Engineer: The target is a HIT domain-containing protein from Pseudomonadota, possibly one domain of it: MTEFRLDPRLENDSVPLVDFGLCSVRLMKDGNYPWLVMIPRKNDVTEIIDLAPIEQIVLMEEIGQVSKVLKSITACQKLNVAALGNMVPQLHVHVIARFESDAAWPGPVWGAVPARAYEAQSLEDLVEGLQIALLG

The starting design is an 80-residue minibinder: SEEAIRAEAERIIEIFARIARWIAGVSPDDDDDDDDVIEIEGESTLDIKNPDFTVTQTLRRKEKKDGSEGISDKPKVKYK

Predicted structure:
Amino acid sequence: MTEFRLDPRLENDSVPLVDFGLCSVRLMKDGNYPWLVMIPRKNDVTEIIDLAPIEQIVLMEEIGQVSKVLKSITACQKLNVAALGNMVPQLHVHVIARFESDAAWPGPVWGAVPARAYEAQSLEDLVEGLQIALLG
Amino acid sequence: SEEAIRAEAERIIEIFARIARWIAGVSPDDDDDDDDVIEIEGESTLDIKNPDFTVTQTLRRKEKKDGSEGISDKPKVKYK
């Protein structure tokens, strides 16, 4: 079996949190938003329909699990869930906590403001808190 | 030990308290006018369970009279 390879752009733009059965869950480095990304660990998958039908069901279940945790930890007003592959074709699903006060509201986060690095302590706390919540 | 169990629960509470502060930093709360809250805009509850305890974190988003946004957290712990 070929080892799964994460697109370098996804790896460079995010930090690891946890692996579920299908997806790796990662935190995007842009600290303007609580922004998770989920990547099914299947090579050569660019569209949801490239997954087997049962894998598509598992994907949606894992999105639901991540969504519940992110909404609970942030008390966000909305979640945005999106799969956008024009720049990075490897299938990945964004789960983003949104606030009316955030930098992009009411628009999508892409292109709204320059990315802002997390302060180191805030990143450490969020990574650990998300890991605790996602595994529990 | 009982001391180790309590220390771990308190560590988890502190992590989530710092996360709540980071979330609040999206709209800084200038201070001391918490009695100026006019509306609770949202509430979420997260349970962190293990064999030794459950930590329940409640996070509330608030609208204040000056139009600013406040966020508060209220942790509870239940030892087994």
């Amino acid at each position: 079996m070929t080892e799964f390879r994460l697109d370098p752009r996804l790896e460079n733009d995010s930090v690891p949190l946890v692996d579920f059965g299908l997806c790796s869950v990662r935190l995007m480095k842009d600290g303007n938003y609580p922004w998770l990304v989920m990547i099914p660990r299947k090579n050569d998958v660019t569209e949801i329909i490239d997954l087997a039908p049962i894998e598509q069901i598992v994907l949606m279940e894992e999105i639901g699990q991540v969504s519940k945790v992110l909404k609970s930890i942030t008390a966000c007003q909305k979640l945005n869930v999106a799969a956008l592959g024009n720049m990075v074709p490897q299938l990945h699903v964004h789960v983003i906590a949104r606030f009316e006060s955030d930098a992009a509201w009411p628009g999508p986060v892409w292109g709204a403001v320059p990315a802002r690095a997390y302060e180191a302590q805030s990143l450490e706390d969020l990574v650990e808190g998300l890991q605790i919540a996602l595994l529990g | 030990s009982e001391e180790a169990i309590r220390a771990e629960a308190e560590r988890i509470i502190e992590i989530f308290a710092r996360i709540a502060r980071w979330i609040a930093g999206v709209s800084p709360d200038d201070d001391d006018d918490d009695d100026d809250v006019i509306e609770i805009e949202g509430e979420s509850t997260l349970d962190i369970k293990n064999p030794d305890f459950t930590v329940t974190q409640t996070l509330r988003r608030k609208e204040k009279k000056d139009g600013s946004e406040g966020i508060s957290d209220k942790p509870k712990v239940k030892y087994k």

Where do they meet?

Analyst: The binder's first helix lies against the target's helical stretch from Ser122 to Ala133 and reaches target Pro34, Ile73, Thr74, Phe99 and Tyr118. Binder Arg11 and Arg18 form salt bridges with target Glu128 and Asp125, while the binder's strands cover target Ser72, Ala75, Gln77 and Ser101. Every structure and outcome here is computed, and no affinity is measured.

Engineer: Each round changes the reference, meaning the best binder so far. What does I19Y/L46V/R61F do?

Analyst: It is predicted to be severely damaging, and the binder cannot be placed reliably. In the reference, helix residue Ile19 rests on target Ile73, Asp125 and Leu126. From the strands, Leu46 meets target Ser72 and Ala133, and Arg61 hydrogen-bonds to target Gln77. Tyrosine may crowd its site, valine may fall short, and phenylalanine cannot make that bond, but their effects are inseparable.

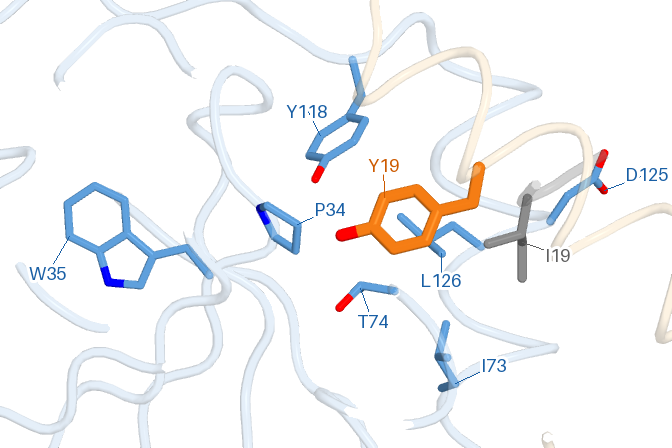
I19Y is shown near target Ile73, Asp125 and Leu126, with the old side chain gray, the new one orange and target residues blue. Throughout, dashed lines are the polar contacts of just the one model drawn; the text counts only contacts that most of the models share.

Engineer: And I12F/L59I/R61Q?

Analyst: Another large predicted loss, with no trustworthy arrangement. In the reference, helix residue Ile12 only grazes target Ile132, strand residue Leu59 covers target Thr74 and Ala75, and Arg61 also lies against target Phe99. Extra bulk, altered branching or the loss of arginine's reach could each contribute.

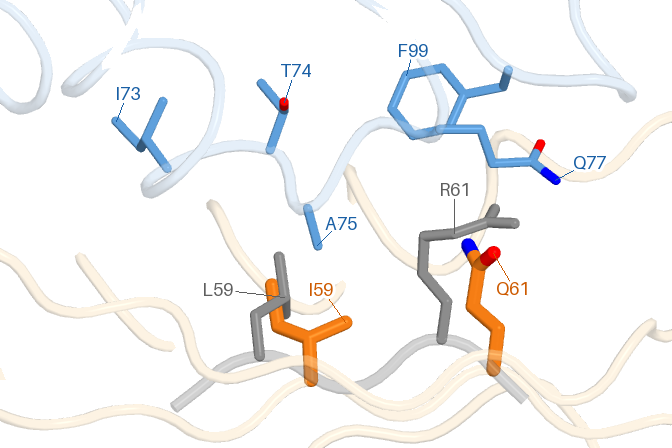
R61Q and L59I are laid onto the earlier pose near target Thr74, Ala75, Gln77 and Phe99.

Engineer: What about I23K/S27E/R61F?

Analyst: The modelled interaction gets much weaker, and the placement is again uncertain. Lysine puts a charge where helix residue Ile23 meets target Thr74 and Phe99, which is plausibly costly. Loop residue Ser27 has no steady contact to lose. All three failures replace binder Arg61, which implicates it without isolating it.

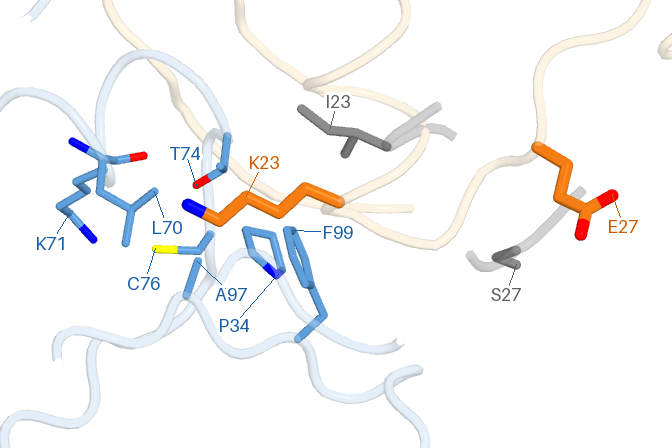
I23K and S27E are laid onto the earlier pose near target Pro34, Thr74 and Phe99.

Engineer: How does I15H fare?

Analyst: It is predicted to destabilize the complex greatly, leaving no dependable pose. Binder Ile15, in the helix, leans on target Glu128. A polar ring may be a poor substitute for an aliphatic side chain against that residue's carbon stem.

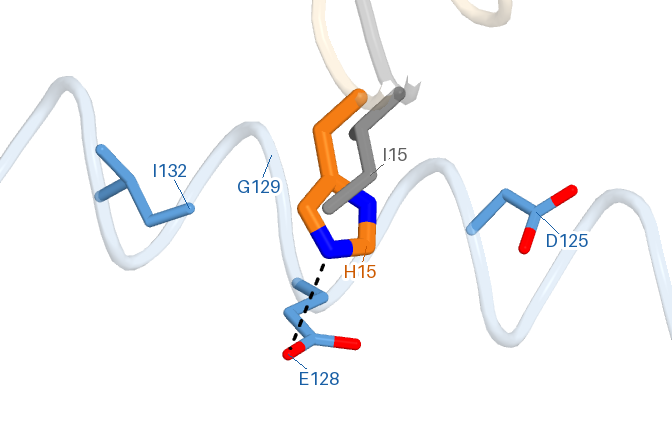
I15H is shown beside target Asp125, Glu128, Gly129 and Ile132.

Engineer: What happens with W22I/E41L/G42S?

Analyst: This is predicted to be advantageous and becomes the reference. On the first strand, Ser42 adds a hydrogen bond to the backbone of target Ala75, while position 41 still only brushes target Gln77. In the helix, Trp22 spans target Pro34, Tyr118, Ser122 and Leu126, whereas isoleucine keeps just Ser122. Binder Phe16 gains target Ile132 and Ala133, and binder Ile19 gains target Gly129, though some other contacts lapse. The new bond or a reseated helix could explain the gain.

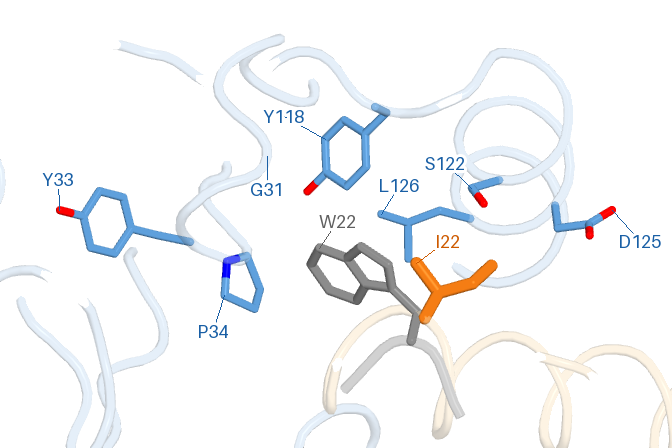
W22I is shown near target Pro34, Tyr118, Ser122 and Leu126.

Engineer: What about R11K/I48L/E69Q?

Analyst: The modelled interaction gets weaker. Lys11 loses arginine's salt bridge to target Glu128, so keeping the charge does not preserve the pairing. On the strands, Leu48 only skims target Ile132, where isoleucine covers both it and Ala133, and Gln69 retains the hydrogen bond to target Ser101. The first two changes are the likelier causes.

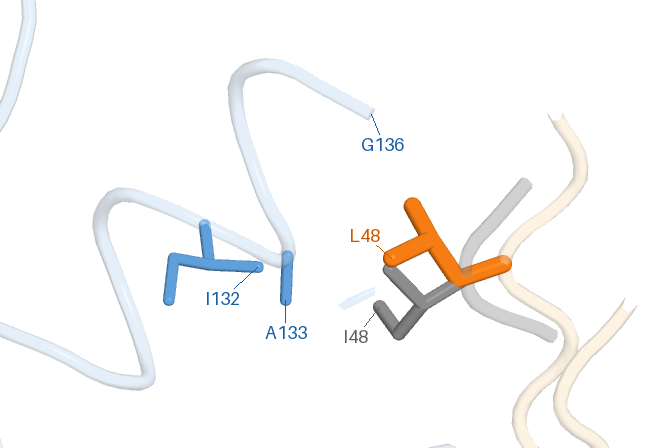
I48L is shown beside target Ile132 and Ala133.

Engineer: And I15Y/F16L/S42V?

Analyst: A large predicted loss. Binder Tyr15 spreads across target Asp125, Glu128 and Ile132, but Leu16 gives up the ring's contacts with target Gly129, Ile132 and Ala133 and hardly reaches Ile73. Val42, lacking a hydroxyl, loses the bond to target Ala75. Wider contact at one position does not rescue the combination.

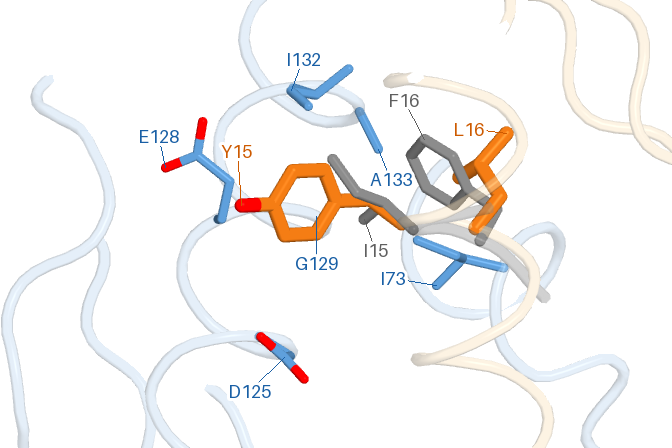
I15Y and F16L are shown near target Ile73, Asp125, Glu128 and Ile132.

Engineer: What does F16L do alone?

Analyst: It is predicted to be tolerated, with no clear gain, so the reference stays. Binder Leu16 keeps only target Ile73, while binder Leu46 picks up target Ala133. The previous loss therefore probably involves the other changes, alone or in combination.

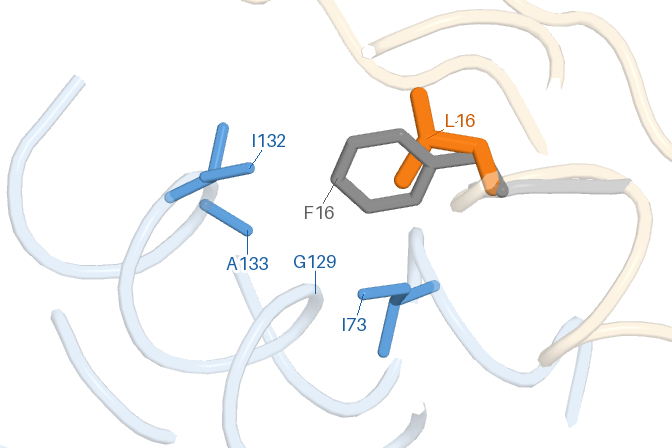
F16L is shown near target Ile73, Gly129, Ile132 and Ala133.

Engineer: How about I15L/I23V/S42N?

Analyst: The modelled interaction is about unchanged, and none is kept. Binder Leu15 adds target Asp125, and Asn42 bonds to the backbones of target Ala75 and Cys76. The shorter Val23 holds target Pro34 and Thr74 but loses Phe99 and Leu126. Gains and losses may cancel.

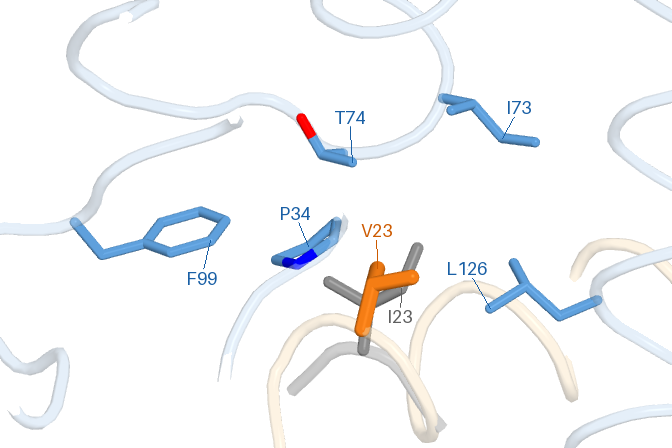
I23V is shown near target Pro34, Thr74, Phe99 and Leu126.

Engineer: And I15M/F16I/I19L?

Analyst: These helix changes are predicted to be strongly damaging. Met15 extends to target Gly129 and Ile132, but Ile16 has no steady contact and Leu19 loses target Ile73. Both 16 and 19 thus leave Ile73, and uncovering that hydrophobic side chain may be the cost, even though binder Leu59 now reaches it.

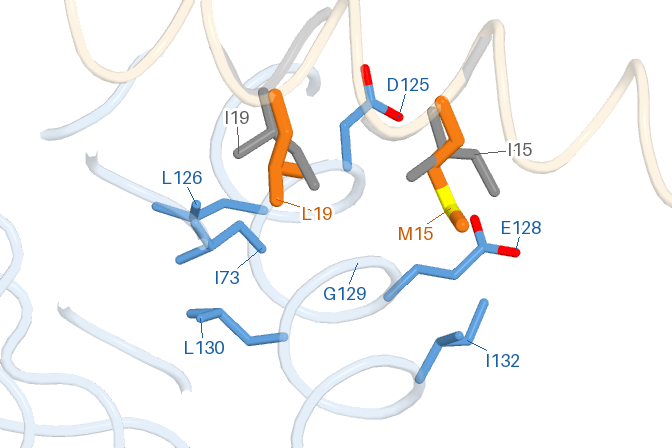
I19L and I15M are shown near target Ile73, Leu126, Glu128 and Ile132.

Engineer: What about I15L alone?

Analyst: It is predicted to stabilize the complex and is carried into the reference. Leucine meets target Asp125 as well as Glu128. Binder Leu46 regains target Ala133, while binder Ile48 loses target Ile132 and Ala133. Leucine's shape and helix preference may suit this spot, and its companions in the earlier triple change apparently offset the benefit.

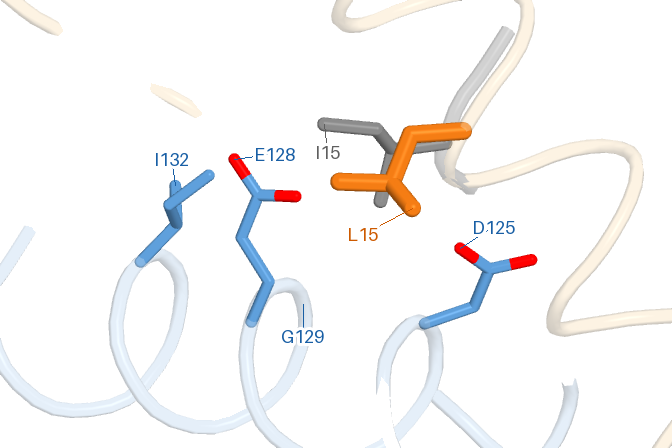
I15L is shown beside target Asp125 and Glu128.

Engineer: What does P51K do?

Analyst: It is predicted to be neutral and is not kept. Neither proline nor lysine in this binder loop holds a target contact.

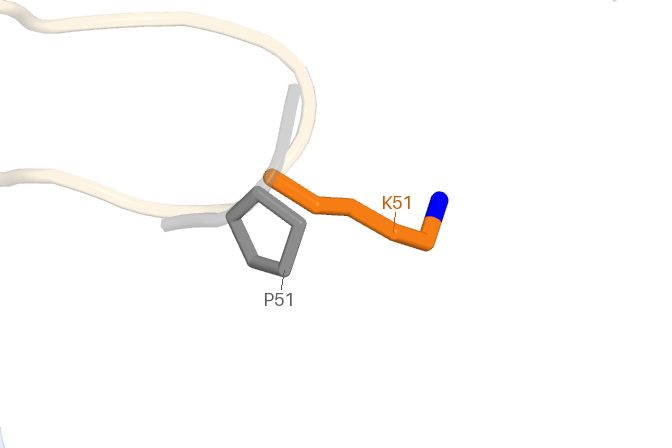
P51K is shown with no target residue close enough to draw.

Engineer: And I22M?

Analyst: The modelled interaction stays level, so Ile22 remains. The longer methionine adds target Tyr118 and Leu126 to Ser122, but binder Ile23 loses target Leu126 and binder Ile19 loses target Gly129. Contact seems to be redistributed more than improved.

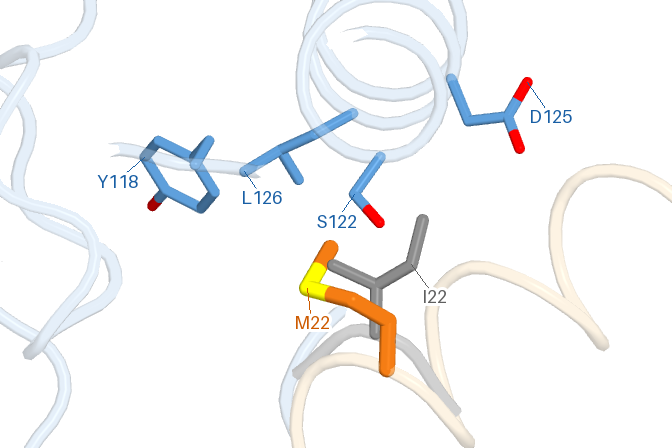
I22M is shown near target Tyr118, Ser122 and Leu126.

Engineer: How does K78E fare?

Analyst: The charge reversal is predicted to be tolerated, and the reference stands. This position on the third strand has no steady target partner either way. Binder Ile23 loses target Pro34 without evident cost.

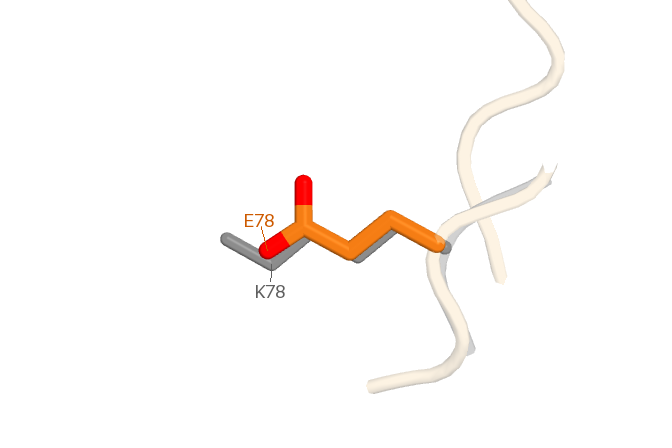
K78E is shown with no target residue in range.

Engineer: What about D32V?

Analyst: There is no clear predicted gain or loss, and it is dropped. Swapping an acid for a hydrophobe in this binder loop creates no lasting contact.

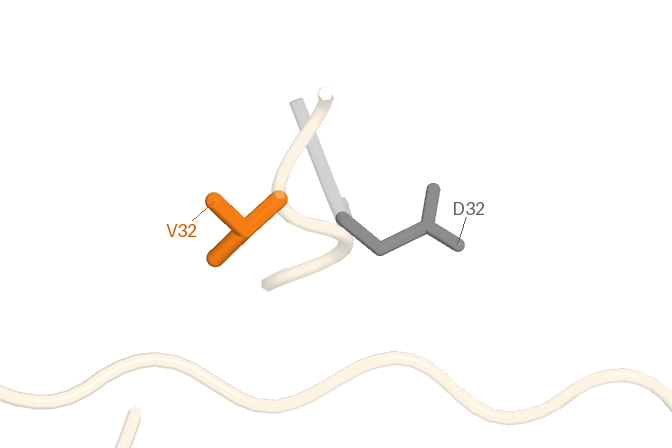
D32V is shown with no target residue near enough to include.

Engineer: And I19V?

Analyst: It is predicted to be tolerated, though it is not adopted. Valine loses target Asp125 and Gly129 but keeps Ile73 and Leu126, suggesting that those hydrophobic partners matter most here.

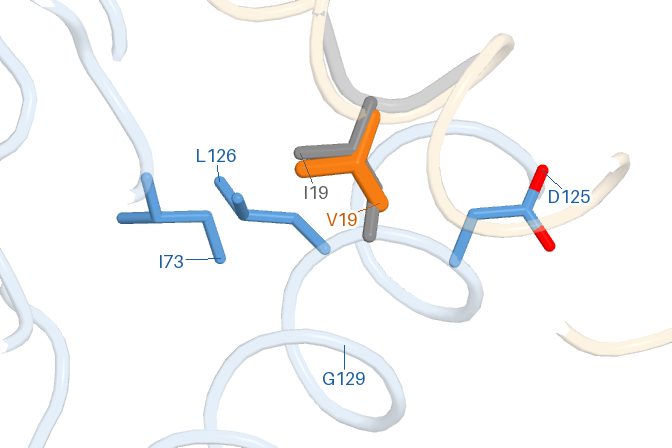
I19V is shown near target Ile73, Asp125, Leu126 and Gly129.

Engineer: What happens with T45V?

Analyst: The modelled interaction holds steady, and threonine stays. This strand residue bonds to target Ser72 through its own backbone, so the bond survives removal of the hydroxyl.

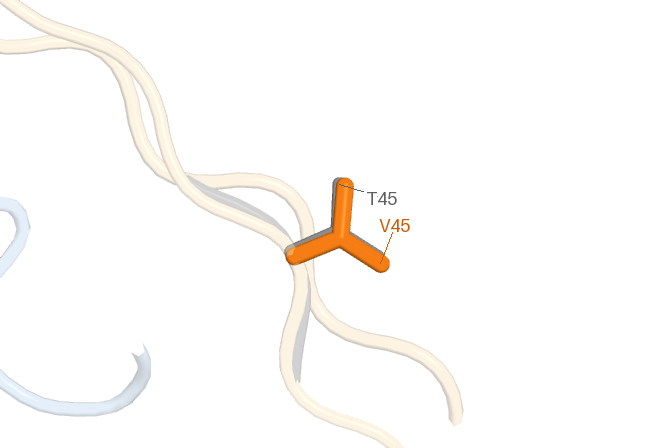
T45V is shown with no target residue close enough to draw.

Engineer: How about K49R?

Analyst: It is predicted to make little difference and is left out. Both side chains at this first-strand position are positive, and neither steadily engages the target.

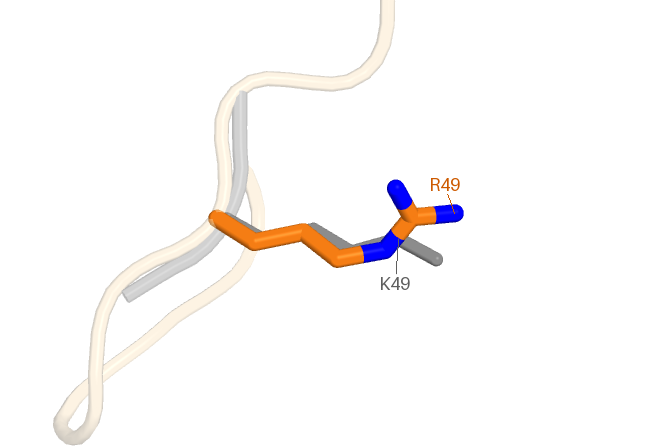
K49R is shown with no target residue in range.

Engineer: And E14K?

Analyst: This is predicted to be neutral too, so the reference is retained. Although it sits in the interface helix, position 14 makes no steady target contact with either charge.

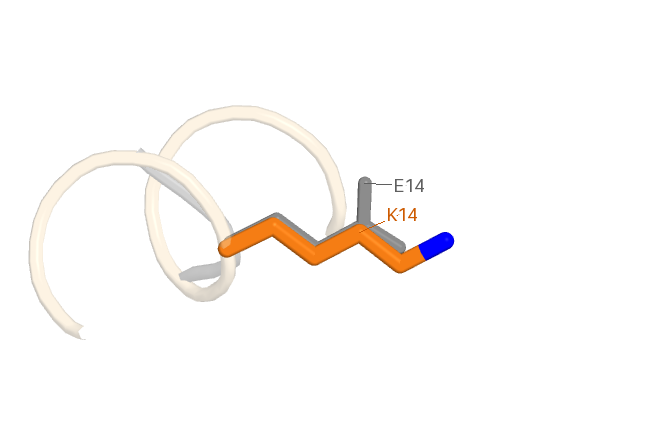
E14K is shown with no target residue near enough to include.

Engineer: Which design comes out best?

Analyst: The one carrying I15L/W22I/E41L/G42S: SEEAIRAEAERIIELFARIARIIAGVSPDDDDDDDDVIEILSESTLDIKNPDFTVTQTLRRKEKKDGSEGISDKPKVKYK

Its predicted interaction is much stronger than the starting design's, and its modelled interface is confident.

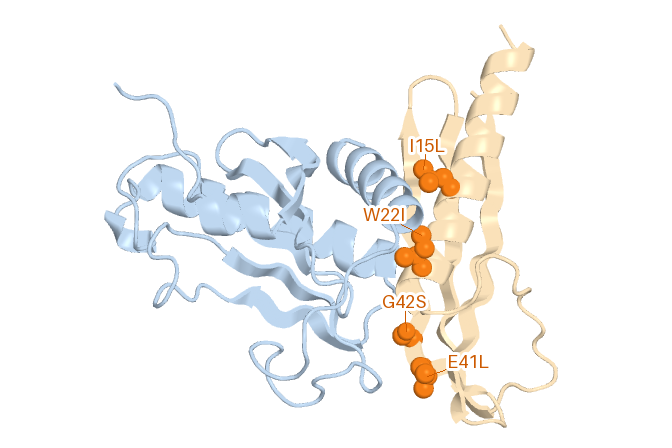
The final complex has the target in pale blue, the binder in pale orange and the side chains that differ from the start as orange spheres.

Engineer: So what does this target want from a binder?

Analyst: The predictions favor a helix with a hydrophobic face: leucine at 15 against target Asp125 and Glu128, phenylalanine or leucine at 16 on target Ile73, isoleucine or valine at 19 on target Ile73 and Leu126, and isoleucine at 23 toward target Phe99. Isoleucine or methionine suffices at 22. Binder Arg11 and Arg18 pair with the target's acids alongside that face.

On the strands, they favor a side chain at 42 that can hydrogen-bond to the backbone of target Ala75, binder Ser44 and the backbone of 45 bonding to target Ser72, and a polar partner at 69 for target Ser101. Binder Leu46, Leu59 and Arg61 complete the packing.

The clearest thing to avoid is histidine at 15. Replacing binder Arg11 or Arg61, putting tyrosine at 15 or 19, charging 23, or pulling both 16 and 19 off target Ile73 also looks risky, though that evidence comes from combined changes. Changes at positions without target contacts bring no predicted benefit.